The target was VacJ from Lewinellaceae.

Target sequence: MDIFDINRYALILTPSTALLKWAISEQPELGEDIDLDDTADLATVFLLPDFAEMEEAEDWVEAHYATLLENLLEEWIADDNLWPDRFEYSHFEKYADYTLSNIVIDTVDASYDEEESD

Starting nanobody, numbered sequentially along the chain: EVQLLESGGGEVQPGGSLRLSCAASGFTVSDYYMHWYRQAPGKQREWVSTIIRRGGTAYAESVKGRFTISRDNAKNTLYLQMSSLRAEDTAVYYCARSSSYYSSDPVWGQGTLVTVKP

Here is the predicted structure of the unmutated complex.
Amino acid sequence: MDIFDINRYALILTPSTALLKWAISEQPELGEDIDLDDTADLATVFLLPDFAEMEEAEDWVEAHYATLLENLLEEWIADDNLWPDRFEYSHFEKYADYTLSNIVIDTVDASYDEEESD
Amino acid sequence: EVQLLESGGGEVQPGGSLRLSCAASGFTVSDYYMHWYRQAPGKQREWVSTIIRRGGTAYAESVKGRFTISRDNAKNTLYLQMSSLRAEDTAVYYCARSSSYYSSDPVWGQGTLVTVKP
């Protein structure tokens, strides 16, 4: 196994209990497969730019919360008529939990798989 | 090779029912957003229904309460159960796959004709 330290932050975005309860209210059969006390398997990982400090990564999240929230809502709430008309940071705080990490290791040689970042 | 193959279309009386099927190959239906669209002669293709990866469903207002989208992951097949059919439901019905909620680049099936006799 080769280990490639990539110069990125990782954002681990998890639906909050409030979002999961909302999704179950719209689709009750989801409740059979979701443990509200153990949601780690529901996370999405986003690779963010390399930042000099963790504070810059937090600022990035605050600047892009609407896009992050949209990503969560499209995963969990199928009918977009139910989404807030305008996203506000308070909606993101209610429906999303996240963690940031500044050490990201890729075990795959990415020389041919490198995404166009621009 | 990714393919979507619709079937189940035909002629039906007003008030009748039909079940459309869309057999998928080359990918797993539950990994994607799956949709039904329809196109009446001389009209633009219009969205009918979506099932998101986690199973939530959404419907166009014109079909809500009459149509039900579903999937069978073991058979890798998408369905549209249509009931209370009306003359305005006459169209070619298309199955579609997309990678994101608002994808501009879906994969389309070839379509199946539904004719509701006047």

All structures were computed, and each outcome reflects a model's assessment of the predicted interface rather than a measurement.

## Step 1

Leucine in place of Tyr101 and arginine in place of Tyr102, both in the binder's CDR3, ranked better than the starting sequence. Arg102 turned a hydrogen bond with target Asp80 into a salt bridge and lay against target Trp83, plausibly suiting this acidic patch. Leu101 still touched target Glu74 and Trp83, with its backbone bonding to Glu74, but lost the tyrosine's bond to target Ala78. Both substitutions entered the parent sequence.

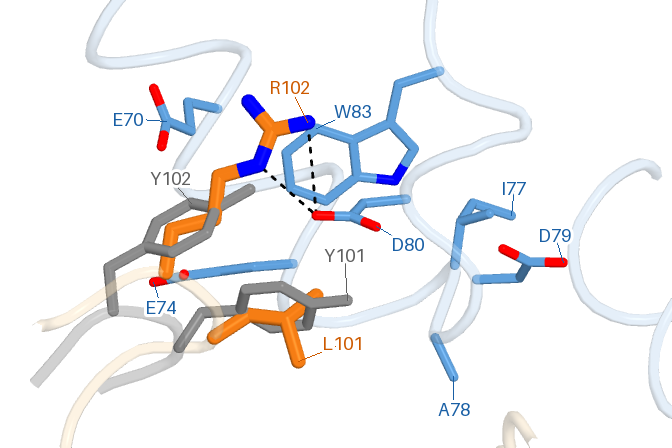
Leu101 and Arg102 (orange) and the tyrosines they replaced (gray), with target Glu74, Asp80 and Trp83 (blue). Throughout, dashed lines are the polar contacts of just the one model drawn; the text follows the consensus of the predictions, so the two can differ.

## Step 2

With tryptophan in place of Arg54 and threonine in place of Gly56 in CDR2, plus arginine in place of Leu101, the binder ranked far worse. It could not be placed reliably on the target. Losing Arg54's salt bridge to target Glu75 may have contributed.

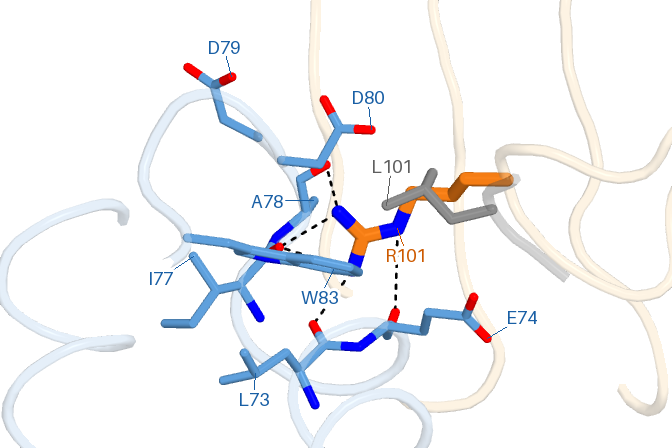
Arginine in place of Leu101, with target Glu74, Asp80 and Trp83.

## Step 3

Phenylalanine in place of Tyr33 in CDR1, arginine in place of Gly56 and tyrosine in place of Arg102 ranked far worse. The binding orientation was uncertain. Gly56 had sat close to target Gln27, Leu30 and Ala78, where a long side chain might not fit.

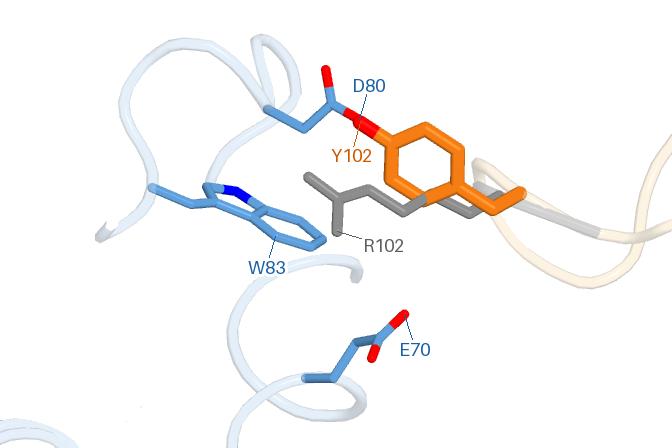
Tyrosine in place of Arg102, overlaid on the parent pose, with target Asp80 and Trp83.

## Step 4

This step put proline in place of Arg53, tyrosine in place of Arg102 and alanine in place of Ser103, and ranked worse. The arginines' salt bridges to target Glu75 and Asp80 disappeared, a likely cost even though Tyr102 hydrogen-bonded to Asp80. Neither residue at binder position 103 made consistent contact.

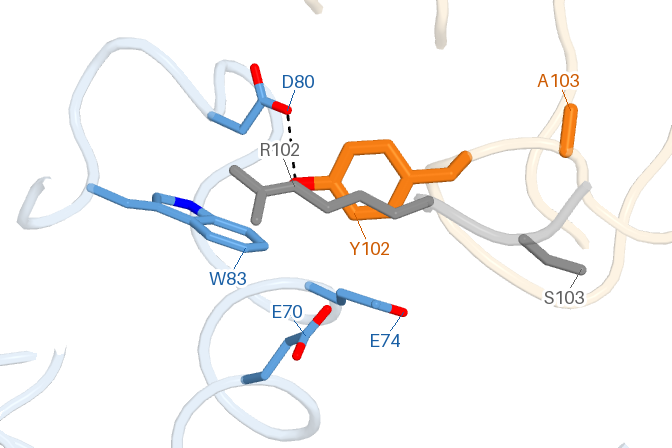
The Tyr102 and Ala103 substitutions, with target Glu74, Asp80 and Trp83.

## Step 5

Lysine in place of Tyr33, paired with valine in place of Gly56, ranked far worse. Lys33 formed a salt bridge with target Glu74 and Val56 met target Leu30, but the binder shifted, and Leu101 lost its hold on target Glu74 and Trp83. The new charge pair apparently could not compensate.

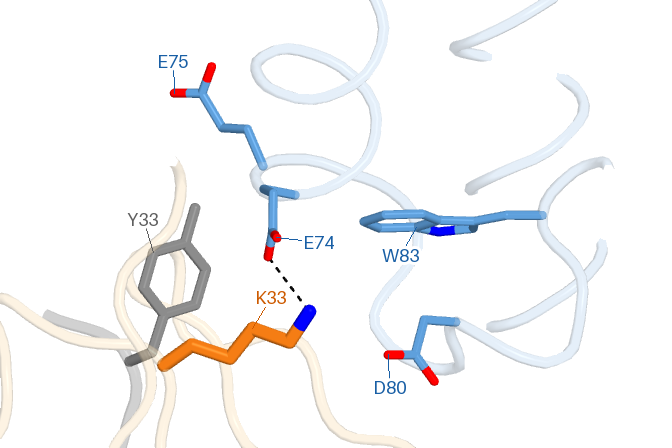
Lysine in place of Tyr33, with target Glu74 and Glu75.

## Step 6

A variant with proline in place of Tyr33 and threonine in place of Ser100 ranked worse. Proline lost the tyrosine's packing and hydrogen bond at target Glu74, while Thr100 only grazed target Asn71. The binder moved, gaining some packing elsewhere but breaking Arg54's salt bridge to target Glu75.

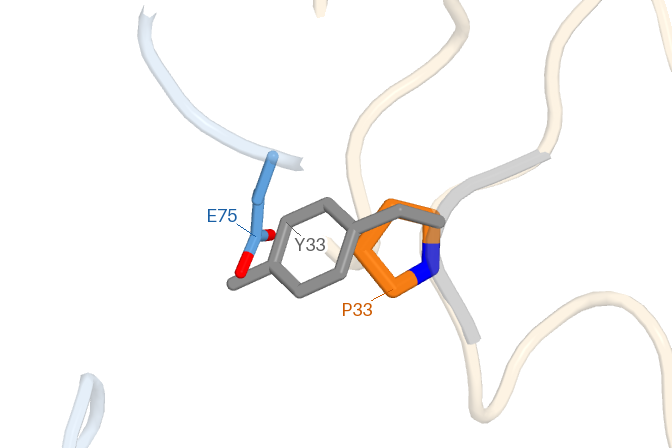
Proline in place of Tyr33, with target Glu75 and the parent overlaid on the new pose.

## Step 7

Together, tryptophan in place of Ile52, isoleucine in place of Gly56 and tyrosine in place of Leu101 ranked far worse. No dependable complex emerged. Ile52 had rested against target Trp76 and Ala78, and two enlarged CDR2 residues may have crowded that surface.

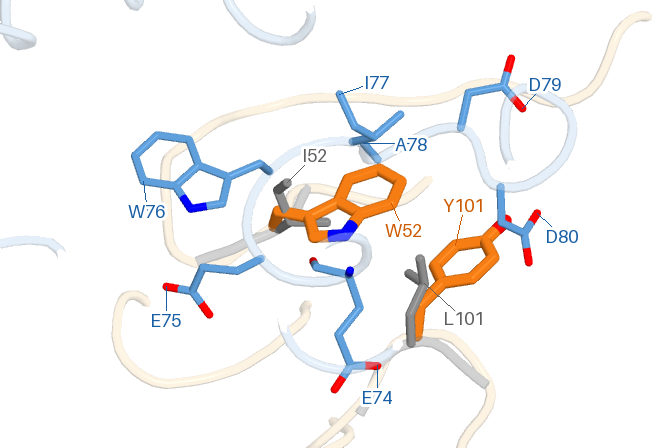
The Trp52 and Tyr101 substitutions, overlaid on the parent pose, with target Glu74, Trp76 and Ala78.

## Step 8

Alanine in place of Arg54, tyrosine in place of Leu101 and methionine in place of Arg102 ranked far worse than the parent sequence. The pose was unresolved, perhaps because two positive charges that had paired with target Glu75 and Asp80 were gone.

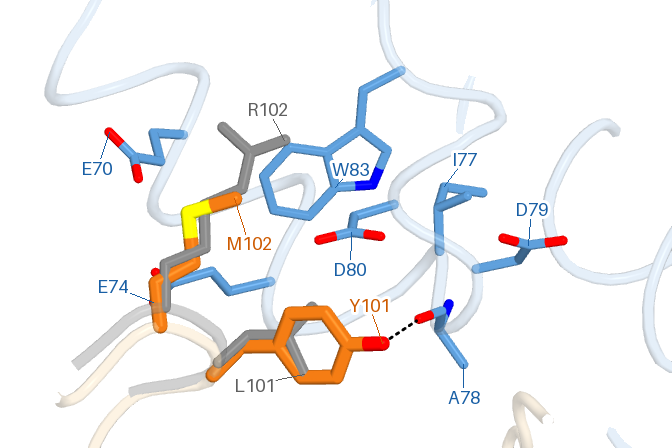
The Tyr101 and Met102 substitutions, with target Glu74, Asp80 and Trp83.

## Step 9

With phenylalanine in place of Tyr33 and isoleucine in place of Thr57, the binder ranked better. Phe33 kept the packing against target Glu74 without the hydroxyl's hydrogen bond. Ile57 likewise gave up a side-chain bond to target Gln27 but kept the backbone one. Contact with target Glu75 was gained by Ile52 and lost by Arg54, salt bridge included. These contacts did not readily explain the gain. Both substitutions were carried forward.

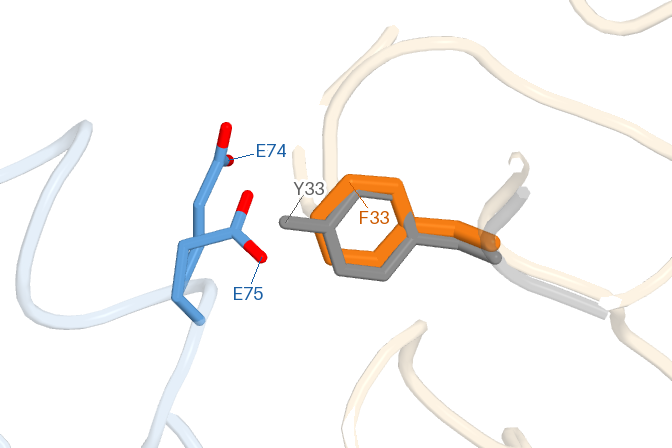
Phenylalanine in place of Tyr33, with target Glu74 and Glu75.

## Step 10

Glycine in place of Ile52, phenylalanine in place of Arg54 and histidine in place of Ser100 ranked worse. His100 gained a hydrogen bond to target Glu74, and Phe54 lay against target Leu42, Glu75 and Trp76. However, Ile52's packing vanished, as did a positive charge near the acidic surface, and these losses may have outweighed the gains.

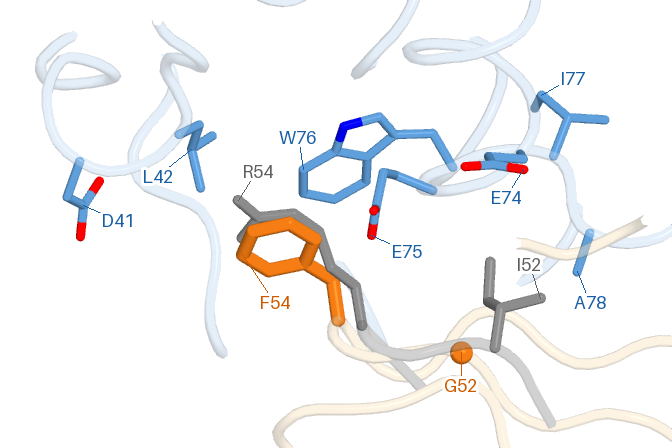
The Phe54 and Gly52 substitutions, with target Leu42, Glu75 and Trp76.

## Step 11

The combination of valine in place of Arg54, glutamate in place of Gly56 and histidine in place of Arg102 ranked far worse. The model found no reliable arrangement. Removing two arginines while adding a carboxylate probably matched the acidic site poorly.

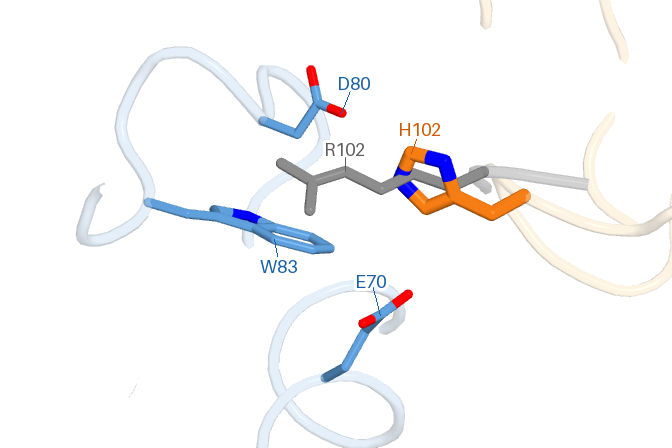
Histidine in place of Arg102, overlaid on the parent pose, with target Asp80 and Trp83.

## Step 12

Methionine in place of Arg54, leucine in place of Gly56 and phenylalanine in place of Arg102 ranked far worse. Placement was again uncertain. Phenylalanine could not reproduce the salt bridge to target Asp80, and Leu56 may have been too bulky.

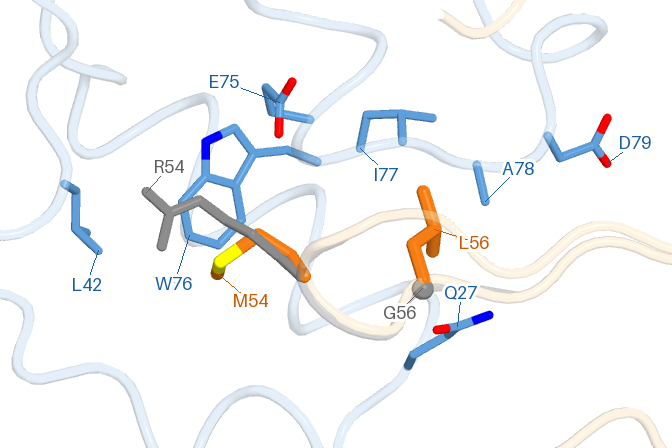
The Met54 and Leu56 substitutions, overlaid on the parent pose, with target Gln27, Leu42 and Trp76.

## Step 13

A variant with glycine in place of Ile52, alanine in place of Gly56 and histidine in place of Ser100 ranked better and became the parent sequence. Gly52 made no lasting contact, but Ala56 packed against target Trp76, possibly using room left by the isoleucine. His100 hydrogen-bonded to target Glu74, which serine had only brushed. Arg54 gained a bond to the backbone of target Leu42, and the Gly55 backbone gained one to target Gln27. Step 10 had also included Gly52 and His100, so the difference lay in keeping Arg54, adding Ala56, or both.

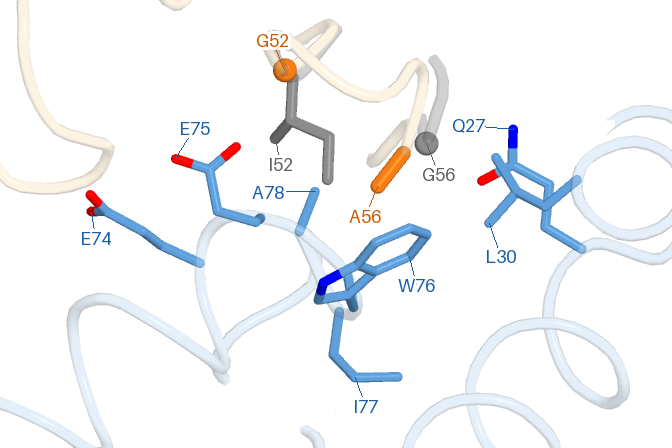
The Ala56 and Gly52 substitutions, with target Gln27, Trp76 and Ala78.

## Step 14

Arginine in place of Phe33 and lysine in place of Leu101 ranked far worse. Arg33 formed a salt bridge with target Glu74, but His100 lost its contacts there. Lys101 merely skimmed Glu74, whereas leucine had also packed against target Ala78, Asp80 and Trp83. Extra charge seemed a poor exchange for that packing.

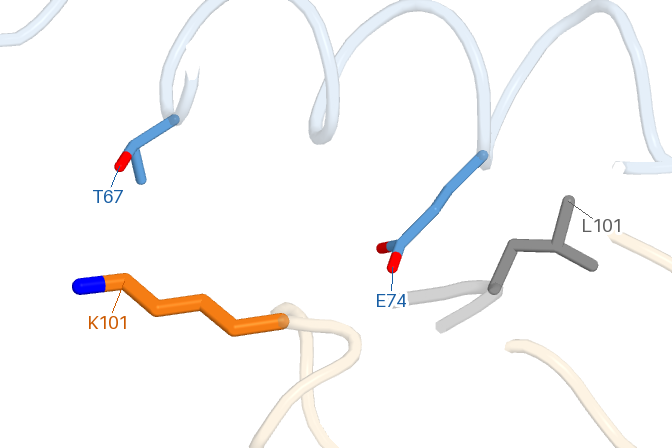
Lysine in place of Leu101, with target Thr67 and Glu74 and the parent overlaid on the new pose.

## Step 15

With arginine in place of Ala58 and lysine in place of Arg102, the design ranked far worse. Arg58 added salt bridges to target Asp79 and Asp80, and Lys102 kept the one to Asp80. However, binder position 102 no longer touched target Trp83, and Leu101 lost contact with Asp80. Arginine's flat guanidinium group may have suited the tryptophan better than lysine did, or Arg58 may have been too large.

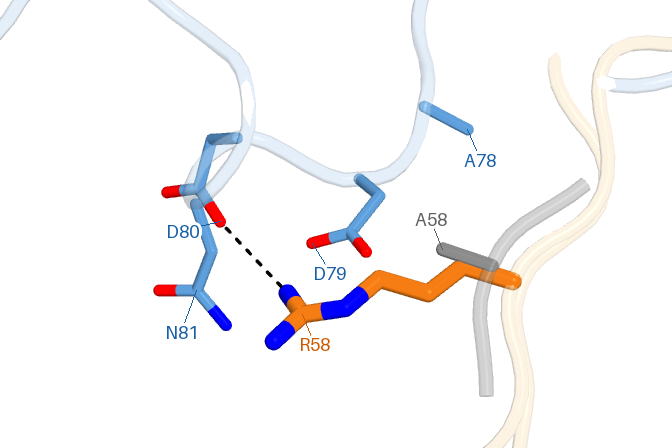
Arginine in place of Ala58, with target Ala78, Asp79 and Asp80.

## Step 16

Leucine in place of Arg54, alongside lysine in place of Ala56, ranked far worse and gave no trustworthy pose. Leucine's side chain could not hydrogen-bond to the backbone of target Leu42, and lysine probably exceeded the space beside target Trp76.

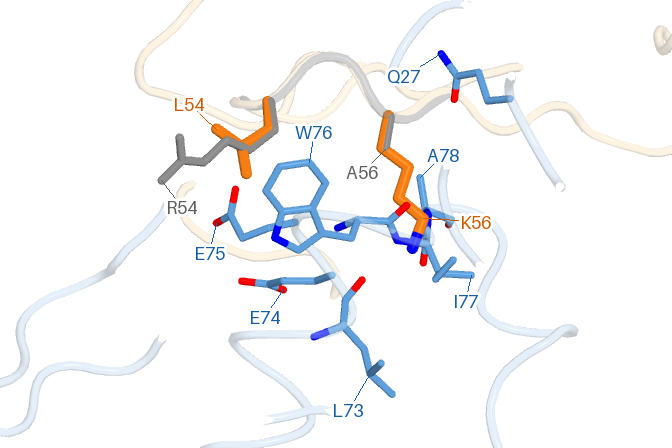
The Leu54 and Lys56 substitutions, overlaid on the parent pose, with target Gln27, Glu75 and Trp76.

## Step 17

Tyrosine in place of Phe33 and glycine in place of Ala56 restored two starting residues and ranked far worse. Tyr33 hydrogen-bonded to target Glu74 and Glu75, and Arg54 traded its bond to target Leu42 for a salt bridge with Glu75. Arg53 lost its bridge to Glu74, and Gly56 did not pack against target Trp76. Glycine at both 52 and 56 may have left CDR2 underpacked, although neither substitution was tested alone.

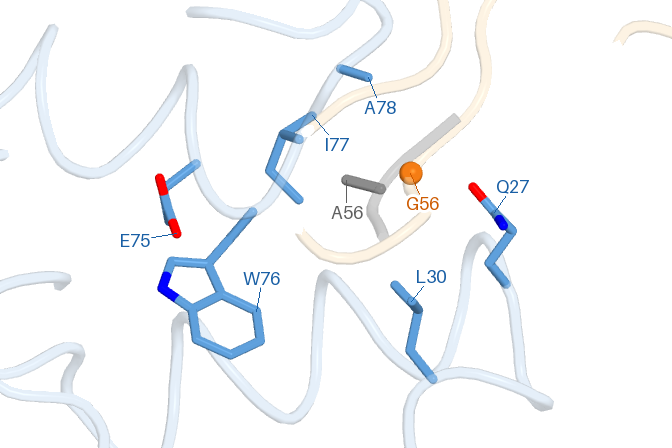
Glycine in place of Ala56, with target Gln27, Leu30, Trp76 and Ala78.

## Final design

The best design came from step 13 and ranked far better than the start, with a confidently predicted interface. It carried Phe33, Gly52, Ala56, Ile57, His100, Leu101 and Arg102.

Final sequence: EVQLLESGGGEVQPGGSLRLSCAASGFTVSDYFMHWYRQAPGKQREWVSTIGRRGAIAYAESVKGRFTISRDNAKNTLYLQMSSLRAEDTAVYYCARSSHLRSSDPVWGQGTLVTVKP

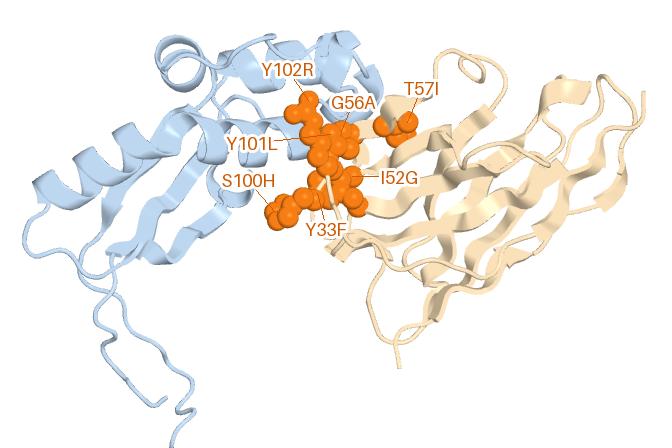
The final complex, with the target pale blue, the binder pale orange and the substituted side chains as orange spheres.

The predictions favored binder arginines at 53, 54 and 102, facing target Glu74, Glu75 and Asp80, with the latter two arginines also packing against target tryptophans. They favored Phe33, a hydrogen-bonding His100 and a nonpolar Leu101 around target Glu74. In CDR2, the preferred arrangement set small side chains, Ala56 (alongside Gly52) and Ala58, against target Trp76 and Ala78, while the backbone at 55 and 57 bonded to target Gln27.

The predictions disfavored anything larger than alanine at binder position 56, replacement of those three arginines, and added positive charge at 33, 58 or 101, even where new salt bridges formed. Because every step combined substitutions, these preferences for individual positions remain inferences.